# Reshaping a nanobody against a Rhodococcus DUF3263 protein

The surface covered by this nanobody was a largely helical face of a DUF3263 domain-containing protein from an unclassified Rhodococcus, where exposed leucines and aromatic rings lay among charged side chains. Every structure and effect on binding described here came from computation, not experiment.

Target sequence: MRTTPHSRETFDLVNFAAKWHPYGGASAEEIMVTFGLTPELYELRLGHALDFYRSEQLHLSQELHRNMRSFCWKRVERRERGCTRTATP

Starting nanobody: QVQLQESGGGLVQPGGSLRLSCAASGSISSIDSVGWYRQAPGKQREPVAISLSGGTLEYAEPVKGRFTISRDNAQNKVYLQMNSLKPEDTAVYYCWLINSSKSSLSWGQGTQVTVSS

Folding the sequences together gives this model.
Amino acid sequence: MRTTPHSRETFDLVNFAAKWHPYGGASAEEIMVTFGLTPELYELRLGHALDFYRSEQLHLSQELHRNMRSFCWKRVERRERGCTRTATP
Amino acid sequence: QVQLQESGGGLVQPGGSLRLSCAASGSISSIDSVGWYRQAPGKQREPVAISLSGGTLEYAEPVKGRFTISRDNAQNKVYLQMNSLKPEDTAVYYCWLINSSKSSLSWGQGTQVTVSS
């Protein structure tokens, strides 16, 4: 418990994202087949998980964790740019 | 869409308590998760607490045992009870909400919490 997320679903999202990160991230099809999520909802849940938990809890190196978080939130921001959004007020 | 408004911030002495409220309005059909972030001057935002769609509550390590998140789905409100406040808790606190039907993230305007003697 101390070193893992409380939710199995959160841990599965992060492990999946780590698997696909070297290849530029998972496709919408892979996300839907694996989780039944739209890419938008997947990225929102993933982004918060990467913000909320430490690298040790997610079993990621600090570098990979940082890169995944940056990559995830850049995609969220790019998608929401059509609605004039920022990550914070 | 969904609009969020925080309230309940202010100036408090160390050891004191505050209760933050976040009122959600607009077209809310399904709430995935809600939570609180904070941002202190010169720092990046950091997570504080989250209430996941399944009801699981999570807290950042610096606030465990002192802060409690709760939600009132009938009134579309989220609360953050902050006890045993420390100067390190000084920040602007933002609530956030993920609407699962729209796959969207909403943020509030923020409320200032200042813990100082």

Numbering is sequential along each chain and follows no antibody scheme. Initially, the binder's framework Y37 hydrogen-bonded to target H48 and D51, its P47 and CDR2 covered target F52, and its CDR3 lay across target L41 and L44. Each variant was made from the best design so far, the parent, which only an improvement replaced.

## Y to R at position 59, L to Q at position 105

Binder Y59 in CDR2 grazed target F52, while L105 in CDR3 rested on target L44 and W73. With both mutations introduced, predicted affinity rose sharply, and the variant became the parent. R59 made no steady contact, but Q105 stayed against target L44 and hydrogen-bonded to H48 and E80. An amide probably suited this polar border better than leucine did. Binder W107 also settled against target H48.

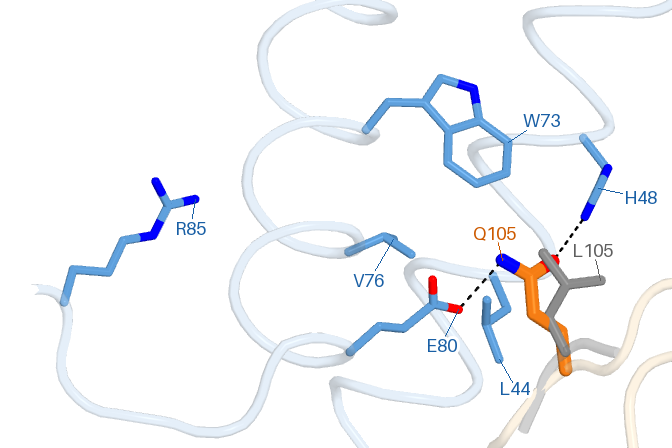
L to Q at position 105, old side chain gray and new orange, with target L44, H48, W73 and E80 in blue. Dashes in these pictures mark polar contacts in a single prediction; only those that persist from model to model count as bonds in the text.

## S to Y at position 100, S to N at position 103

In CDR3, S100 touched target L41, and S103 hydrogen-bonded to target T38 beside E40 and L41. Carrying these mutations, the binder was predicted to bind like the parent, which was kept. Y100 hydrogen-bonded to target R45, and N103 to target T38 and E40. Binder D32 lost its salt bridge to target R45, however, perhaps cancelling the gains.

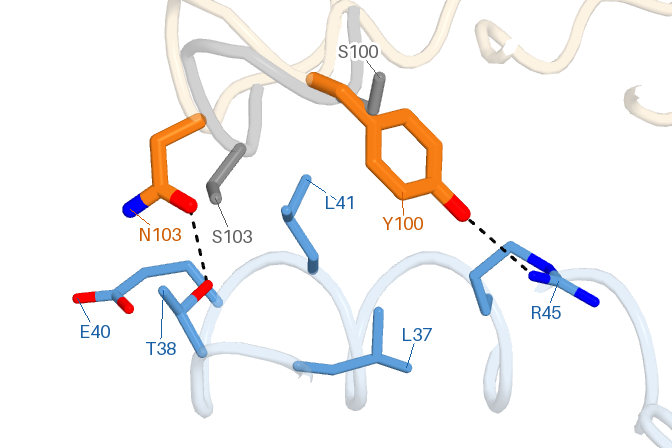
S to Y at position 100 and S to N at position 103, with target T38, E40, L41 and R45.

## S to R at position 100, S to W at position 103

The same serines, beside target L41 and T38, gave way to bulkier residues. The change helped predicted binding and was carried forward. W103 lay against target T38 and E40 without the hydrogen bond, while R100 sat near the like charge of target R45. The indole's broad surface may have compensated, but the contacts did not clearly explain the gain.

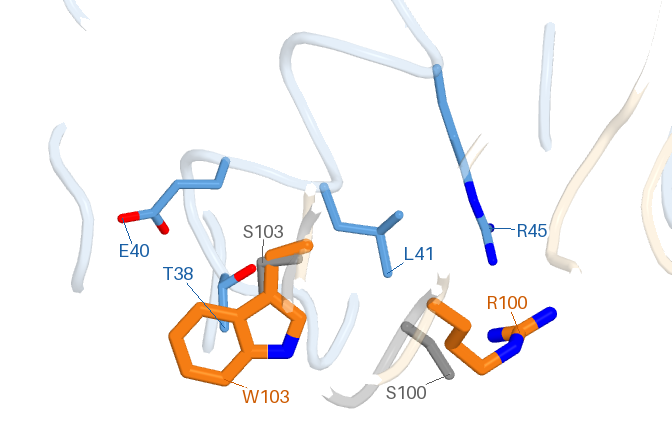
S to R at position 100 and S to W at position 103, with target T38, E40, L41 and R45.

## G to K at position 54, E to Y at position 58

In CDR2, G54 brushed target H6 and E58 leaned on target F52. With these mutations, predicted affinity fell steeply. The variant could not be placed reliably, so crowding by the larger side chains was only a guess.

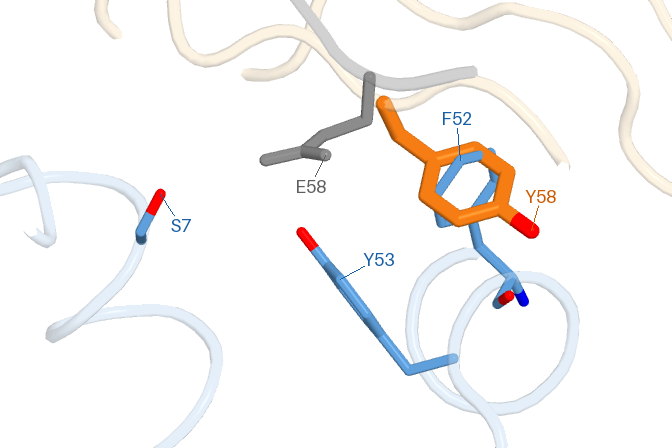
E to Y at position 58, overlaid on the parent's pose, with target S7, F52 and Y53.

## E to R at position 58, I to N at position 98

Binder E58 touched target F52, and I98 in CDR3 lay on target L44 and R45. This variant was predicted to bind far worse than the parent, and no dependable complex emerged. Asparagine may have been a poor partner for the target's leucine, though the charge reversal could also have been responsible.

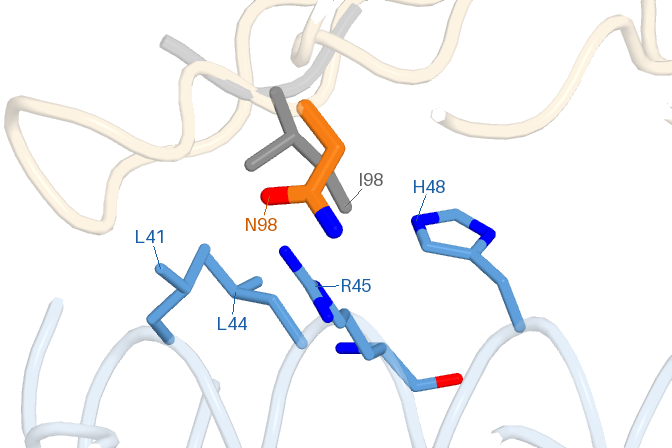
I to N at position 98, overlaid on the parent's pose, with target L41, L44, R45 and H48.

## D to Y at position 32, I to V at position 50

D32 in CDR1 touched target L41 and formed a salt bridge with target R45, while binder I50 met target F52. The change badly hurt predicted binding and left the binder's placement uncertain. Removing the charge pair and trimming the hydrophobic contact were both plausible causes.

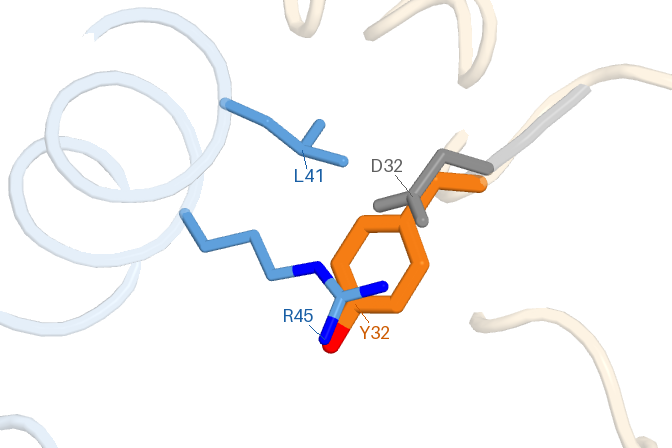
D to Y at position 32, overlaid on the parent's pose, with target L41 and R45.

## D to N at position 32, E to G at position 58

Here the partner of target R45 kept its size but became neutral, and the side chain resting on target F52 was removed. Computed affinity dropped greatly. The binder adopted a different pose, with N32 hydrogen-bonded to target D51 and G58 skimming target L44, V76 and E80. The salt bridge may have helped orient the binder, although glycine could also have loosened CDR2.

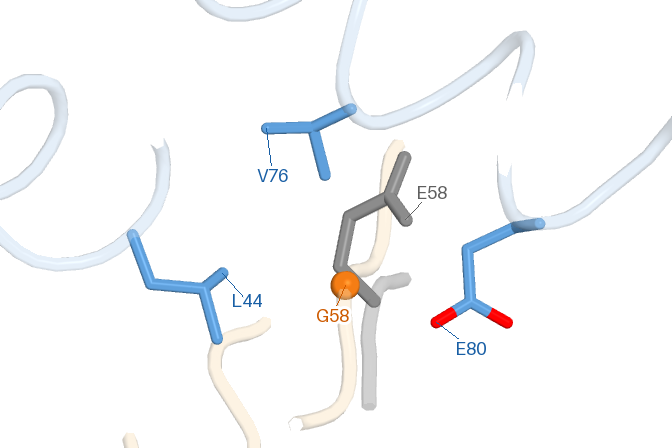
E to G at position 58, with the parent overlaid on the variant's pose, beside target L44, V76 and E80.

## G to L at position 54, I to D at position 98

Binder G54 lay at the edge of target H6, and I98 covered target L44 and R45. Carrying both mutations, the binder was expected to bind far more weakly than the parent. No trustworthy pose was found, but burying a carboxylate against leucine would probably have been costly, as might losing a flexible loop glycine.

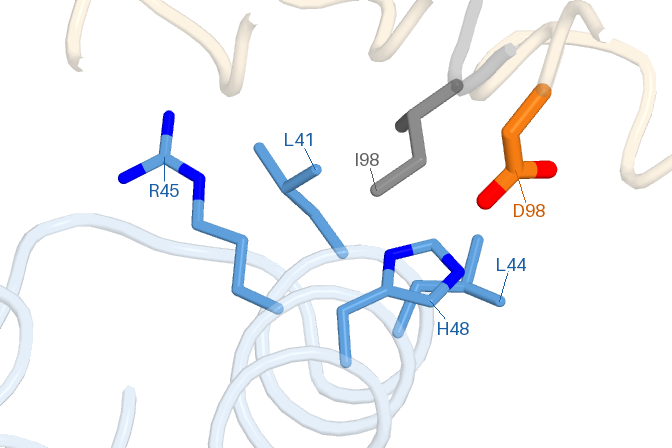
I to D at position 98, with target L41, L44, R45 and H48.

## E to L at position 58, W to S at position 103

Binder E58 contacted target F52, and W103 covered target T38 and E40. The change improved predicted binding, giving a new parent. L58 reached both F52 and Y53 of the target, and the restored S103 regained its hydrogen bond to target T38. Leucine likely suited the aromatic pair better than glutamate did, though either mutation could have contributed.

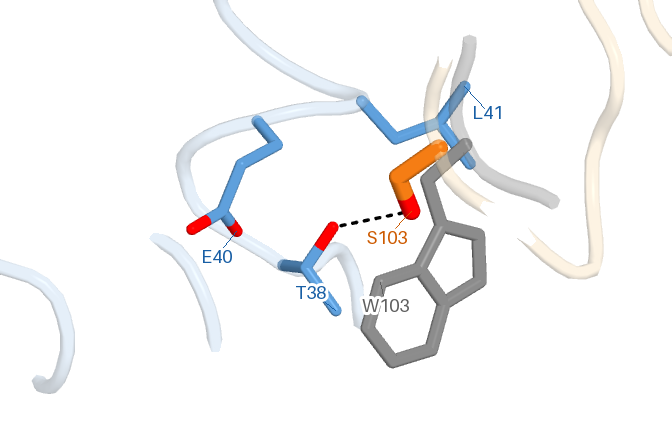
W to S at position 103, with target T38, E40 and L41.

## L to T at position 58, W to H at position 96

Binder L58 sat on target F52 and Y53, and W96 in CDR3 on target H48. With these mutations introduced, modelled affinity fell sharply. T58 reached only F52, and although H96 hydrogen-bonded to target H48, the pose shifted and binder Y37 lost hold of that histidine. The new polar contacts apparently could not make up for the lost packing.

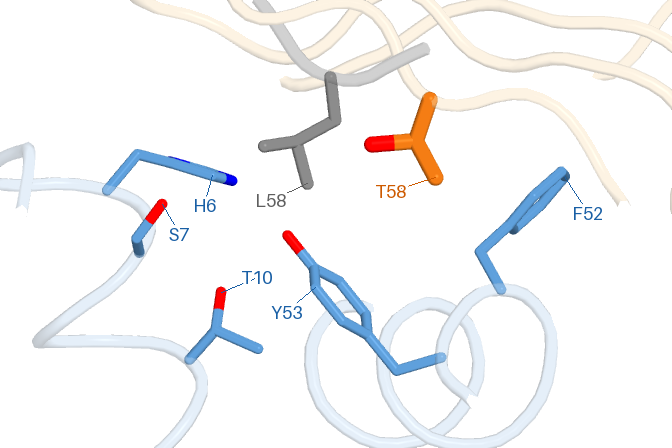
L to T at position 58, with target H6, F52 and Y53.

## W to Q at position 96, R to Y at position 100

Binder W96 pressed against target H48, while R100 lay close to target R45. The variant was predicted to bind far worse than the parent and had no reliable placement. Since Y100 had been tolerated in an earlier pairing, loss of the tryptophan was the likelier cause.

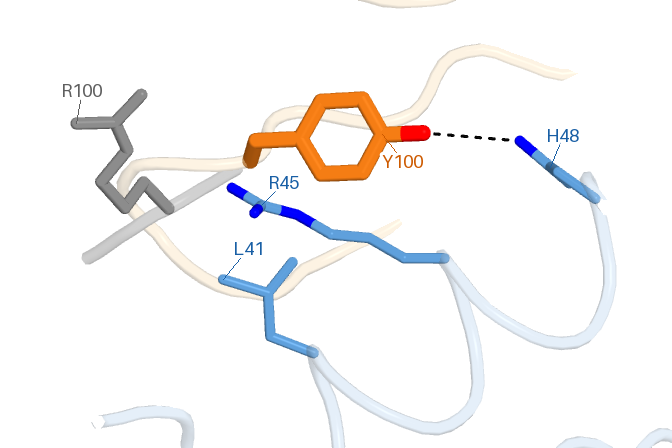
R to Y at position 100, with target L41, R45 and H48.

## L to A at position 58, I to L at position 98

Binder L58 covered target F52 and Y53, and I98 touched target L44. The change severely hurt predicted binding, leaving no convincing pose. Alanine was probably too short to span the rings, and the altered branching at position 98 may also have mattered.

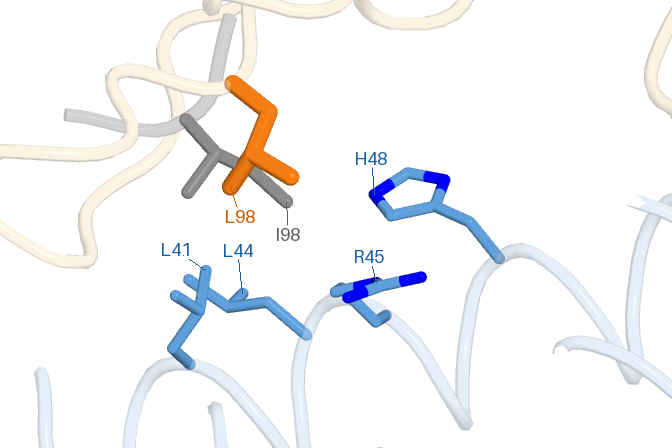
I to L at position 98, with target L41, L44, R45 and H48.

## S to T at position 53, R to Y at position 59

In this parent's CDR2, S53 hydrogen-bonded to target R45 and R59 grazed target F52. With both mutations, predicted affinity held about steady, and the parent stayed. T53 only brushed the arginine, and Y59 remained peripheral. That hydrogen bond therefore seemed dispensable, and Q105 looked the likelier source of the first variant's gain.

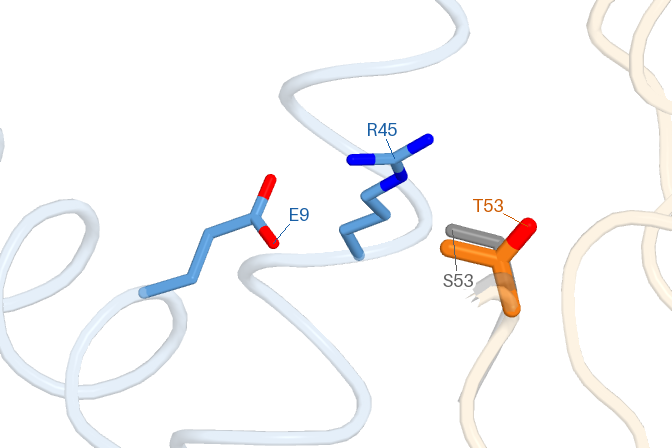
S to T at position 53, with target E9 and R45.

## S to E at position 53, G to R at position 54

Binder S53 was bonded to target R45, with G54 just reaching target E9. Carrying the two charges, the binder was modelled as binding far worse than the parent. E53 formed a salt bridge with target R45 but approached the like charge of target E9, and R54 found no lasting partner. Binder D32 lost its own bridge, suggesting that the two acids competed for one arginine.

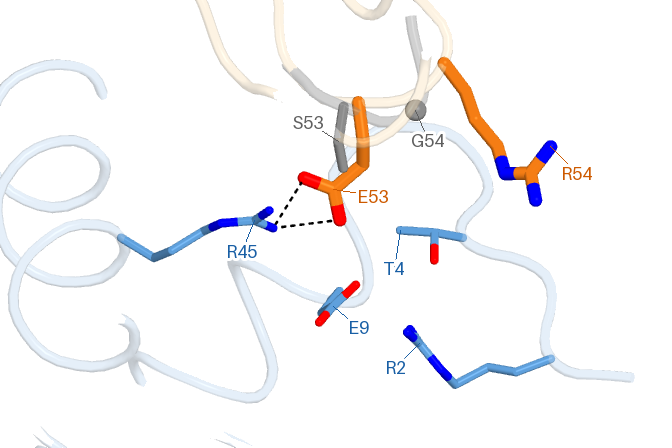
S to E at position 53 and G to R at position 54, with the parent overlaid on the variant's pose, beside target E9 and R45.

## L to E at position 58, R to Y at position 59

Binder L58, on target F52 and Y53, and R59, at the fringe of F52, reverted to their starting identities. The change hurt predicted binding. E58 still touched both rings and even hydrogen-bonded to Y53, while Y59 hardly engaged. As Y59 had been tolerated before, the cost of partly burying a charge was the more probable explanation.

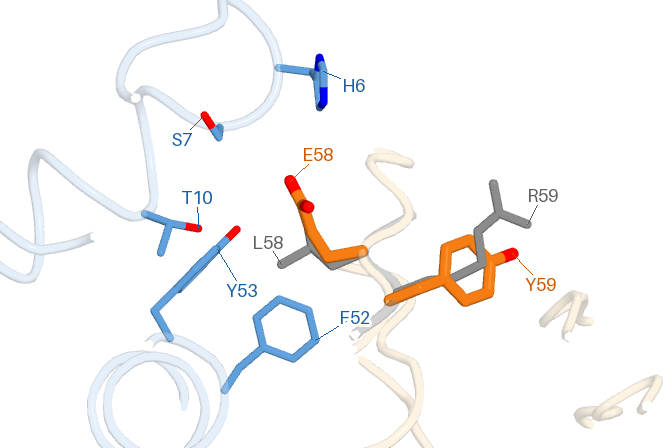
L to E at position 58 and R to Y at position 59, with target H6, F52 and Y53.

## L to D at position 58, Q to L at position 105

Binder L58 lay on the target's aromatic pair, and Q105 linked target H48 and E80. With these mutations, computed affinity fell a long way. D58 touched target F52 and hydrogen-bonded to Y53, while L105 returned to target L44 and W73 without the glutamine's hydrogen bonds. Both the acid beside the rings and the missing bonds probably contributed.

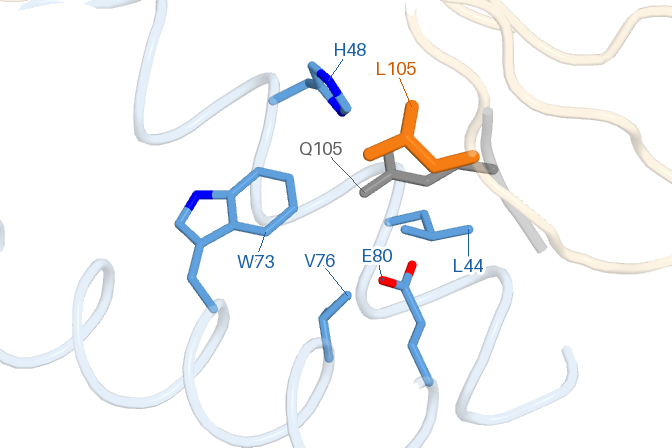
Q to L at position 105, with target L44, H48, W73 and E80.

## L to H at position 52, S to V at position 104

L52 in the binder's CDR2 rested on target T10, and S104 in CDR3 skimmed target L44. The variant was predicted to bind far worse than the parent. H52 merely brushed target H6, and V104 remained marginal. Losing the T10 contact may have mattered, but such small changes did not explain so large a drop.

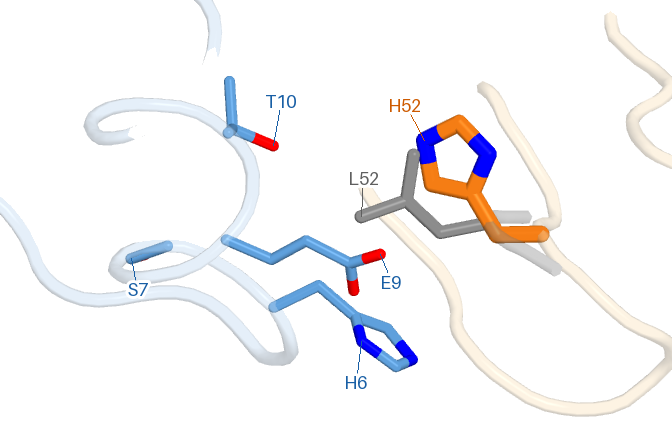
L to H at position 52, with target H6, S7, E9 and T10.

## The resulting design and the target's preferences

The best design was the variant that introduced L58 and restored S103. It was predicted to bind far better than the start, with a confidently modelled interface. Its net mutations were E to L at position 58, Y to R at position 59, S to R at position 100 and L to Q at position 105.

Final sequence: QVQLQESGGGLVQPGGSLRLSCAASGSISSIDSVGWYRQAPGKQREPVAISLSGGTLLRAEPVKGRFTISRDNAQNKVYLQMNSLKPEDTAVYYCWLINRSKSSQSWGQGTQVTVSS

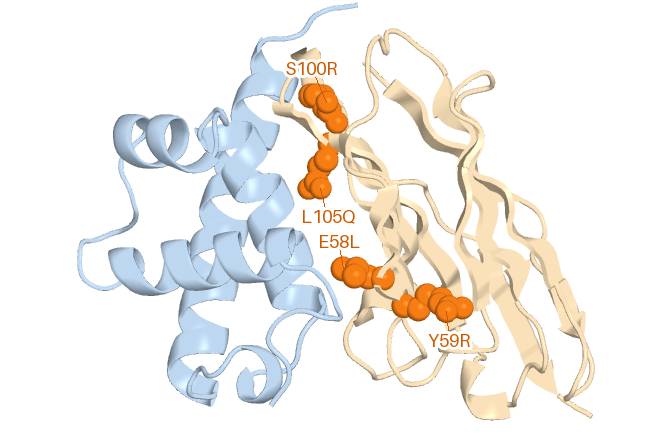
The whole final complex, with the target pale blue, the binder pale orange and side chains that differ from the start as orange spheres.

Because mutations came in pairs, preferences at single positions remained inferences. The predictions favored a binder that surrounded target H48 with aromatic residues, particularly W96, and bridged it to target E80 with an amide at position 105. They also favored leucine at position 58 over target F52 and Y53, isoleucine at position 98 on target L44, and an acid at position 32 facing target R45. Binder I50 and L52 seemed worth keeping, while Y37, P47 and W107 made contacts but were never varied. Positions 59, 100 and 103 were more forgiving.

The predictions disfavored variants with charged or small residues at position 58, smaller polar residues at position 96, any tested replacement of D32 or I98, bulk at position 54, or a competing acid at position 53. On this surface, an extra hydrogen bond seldom appeared to repay the loss of well-fitted packing.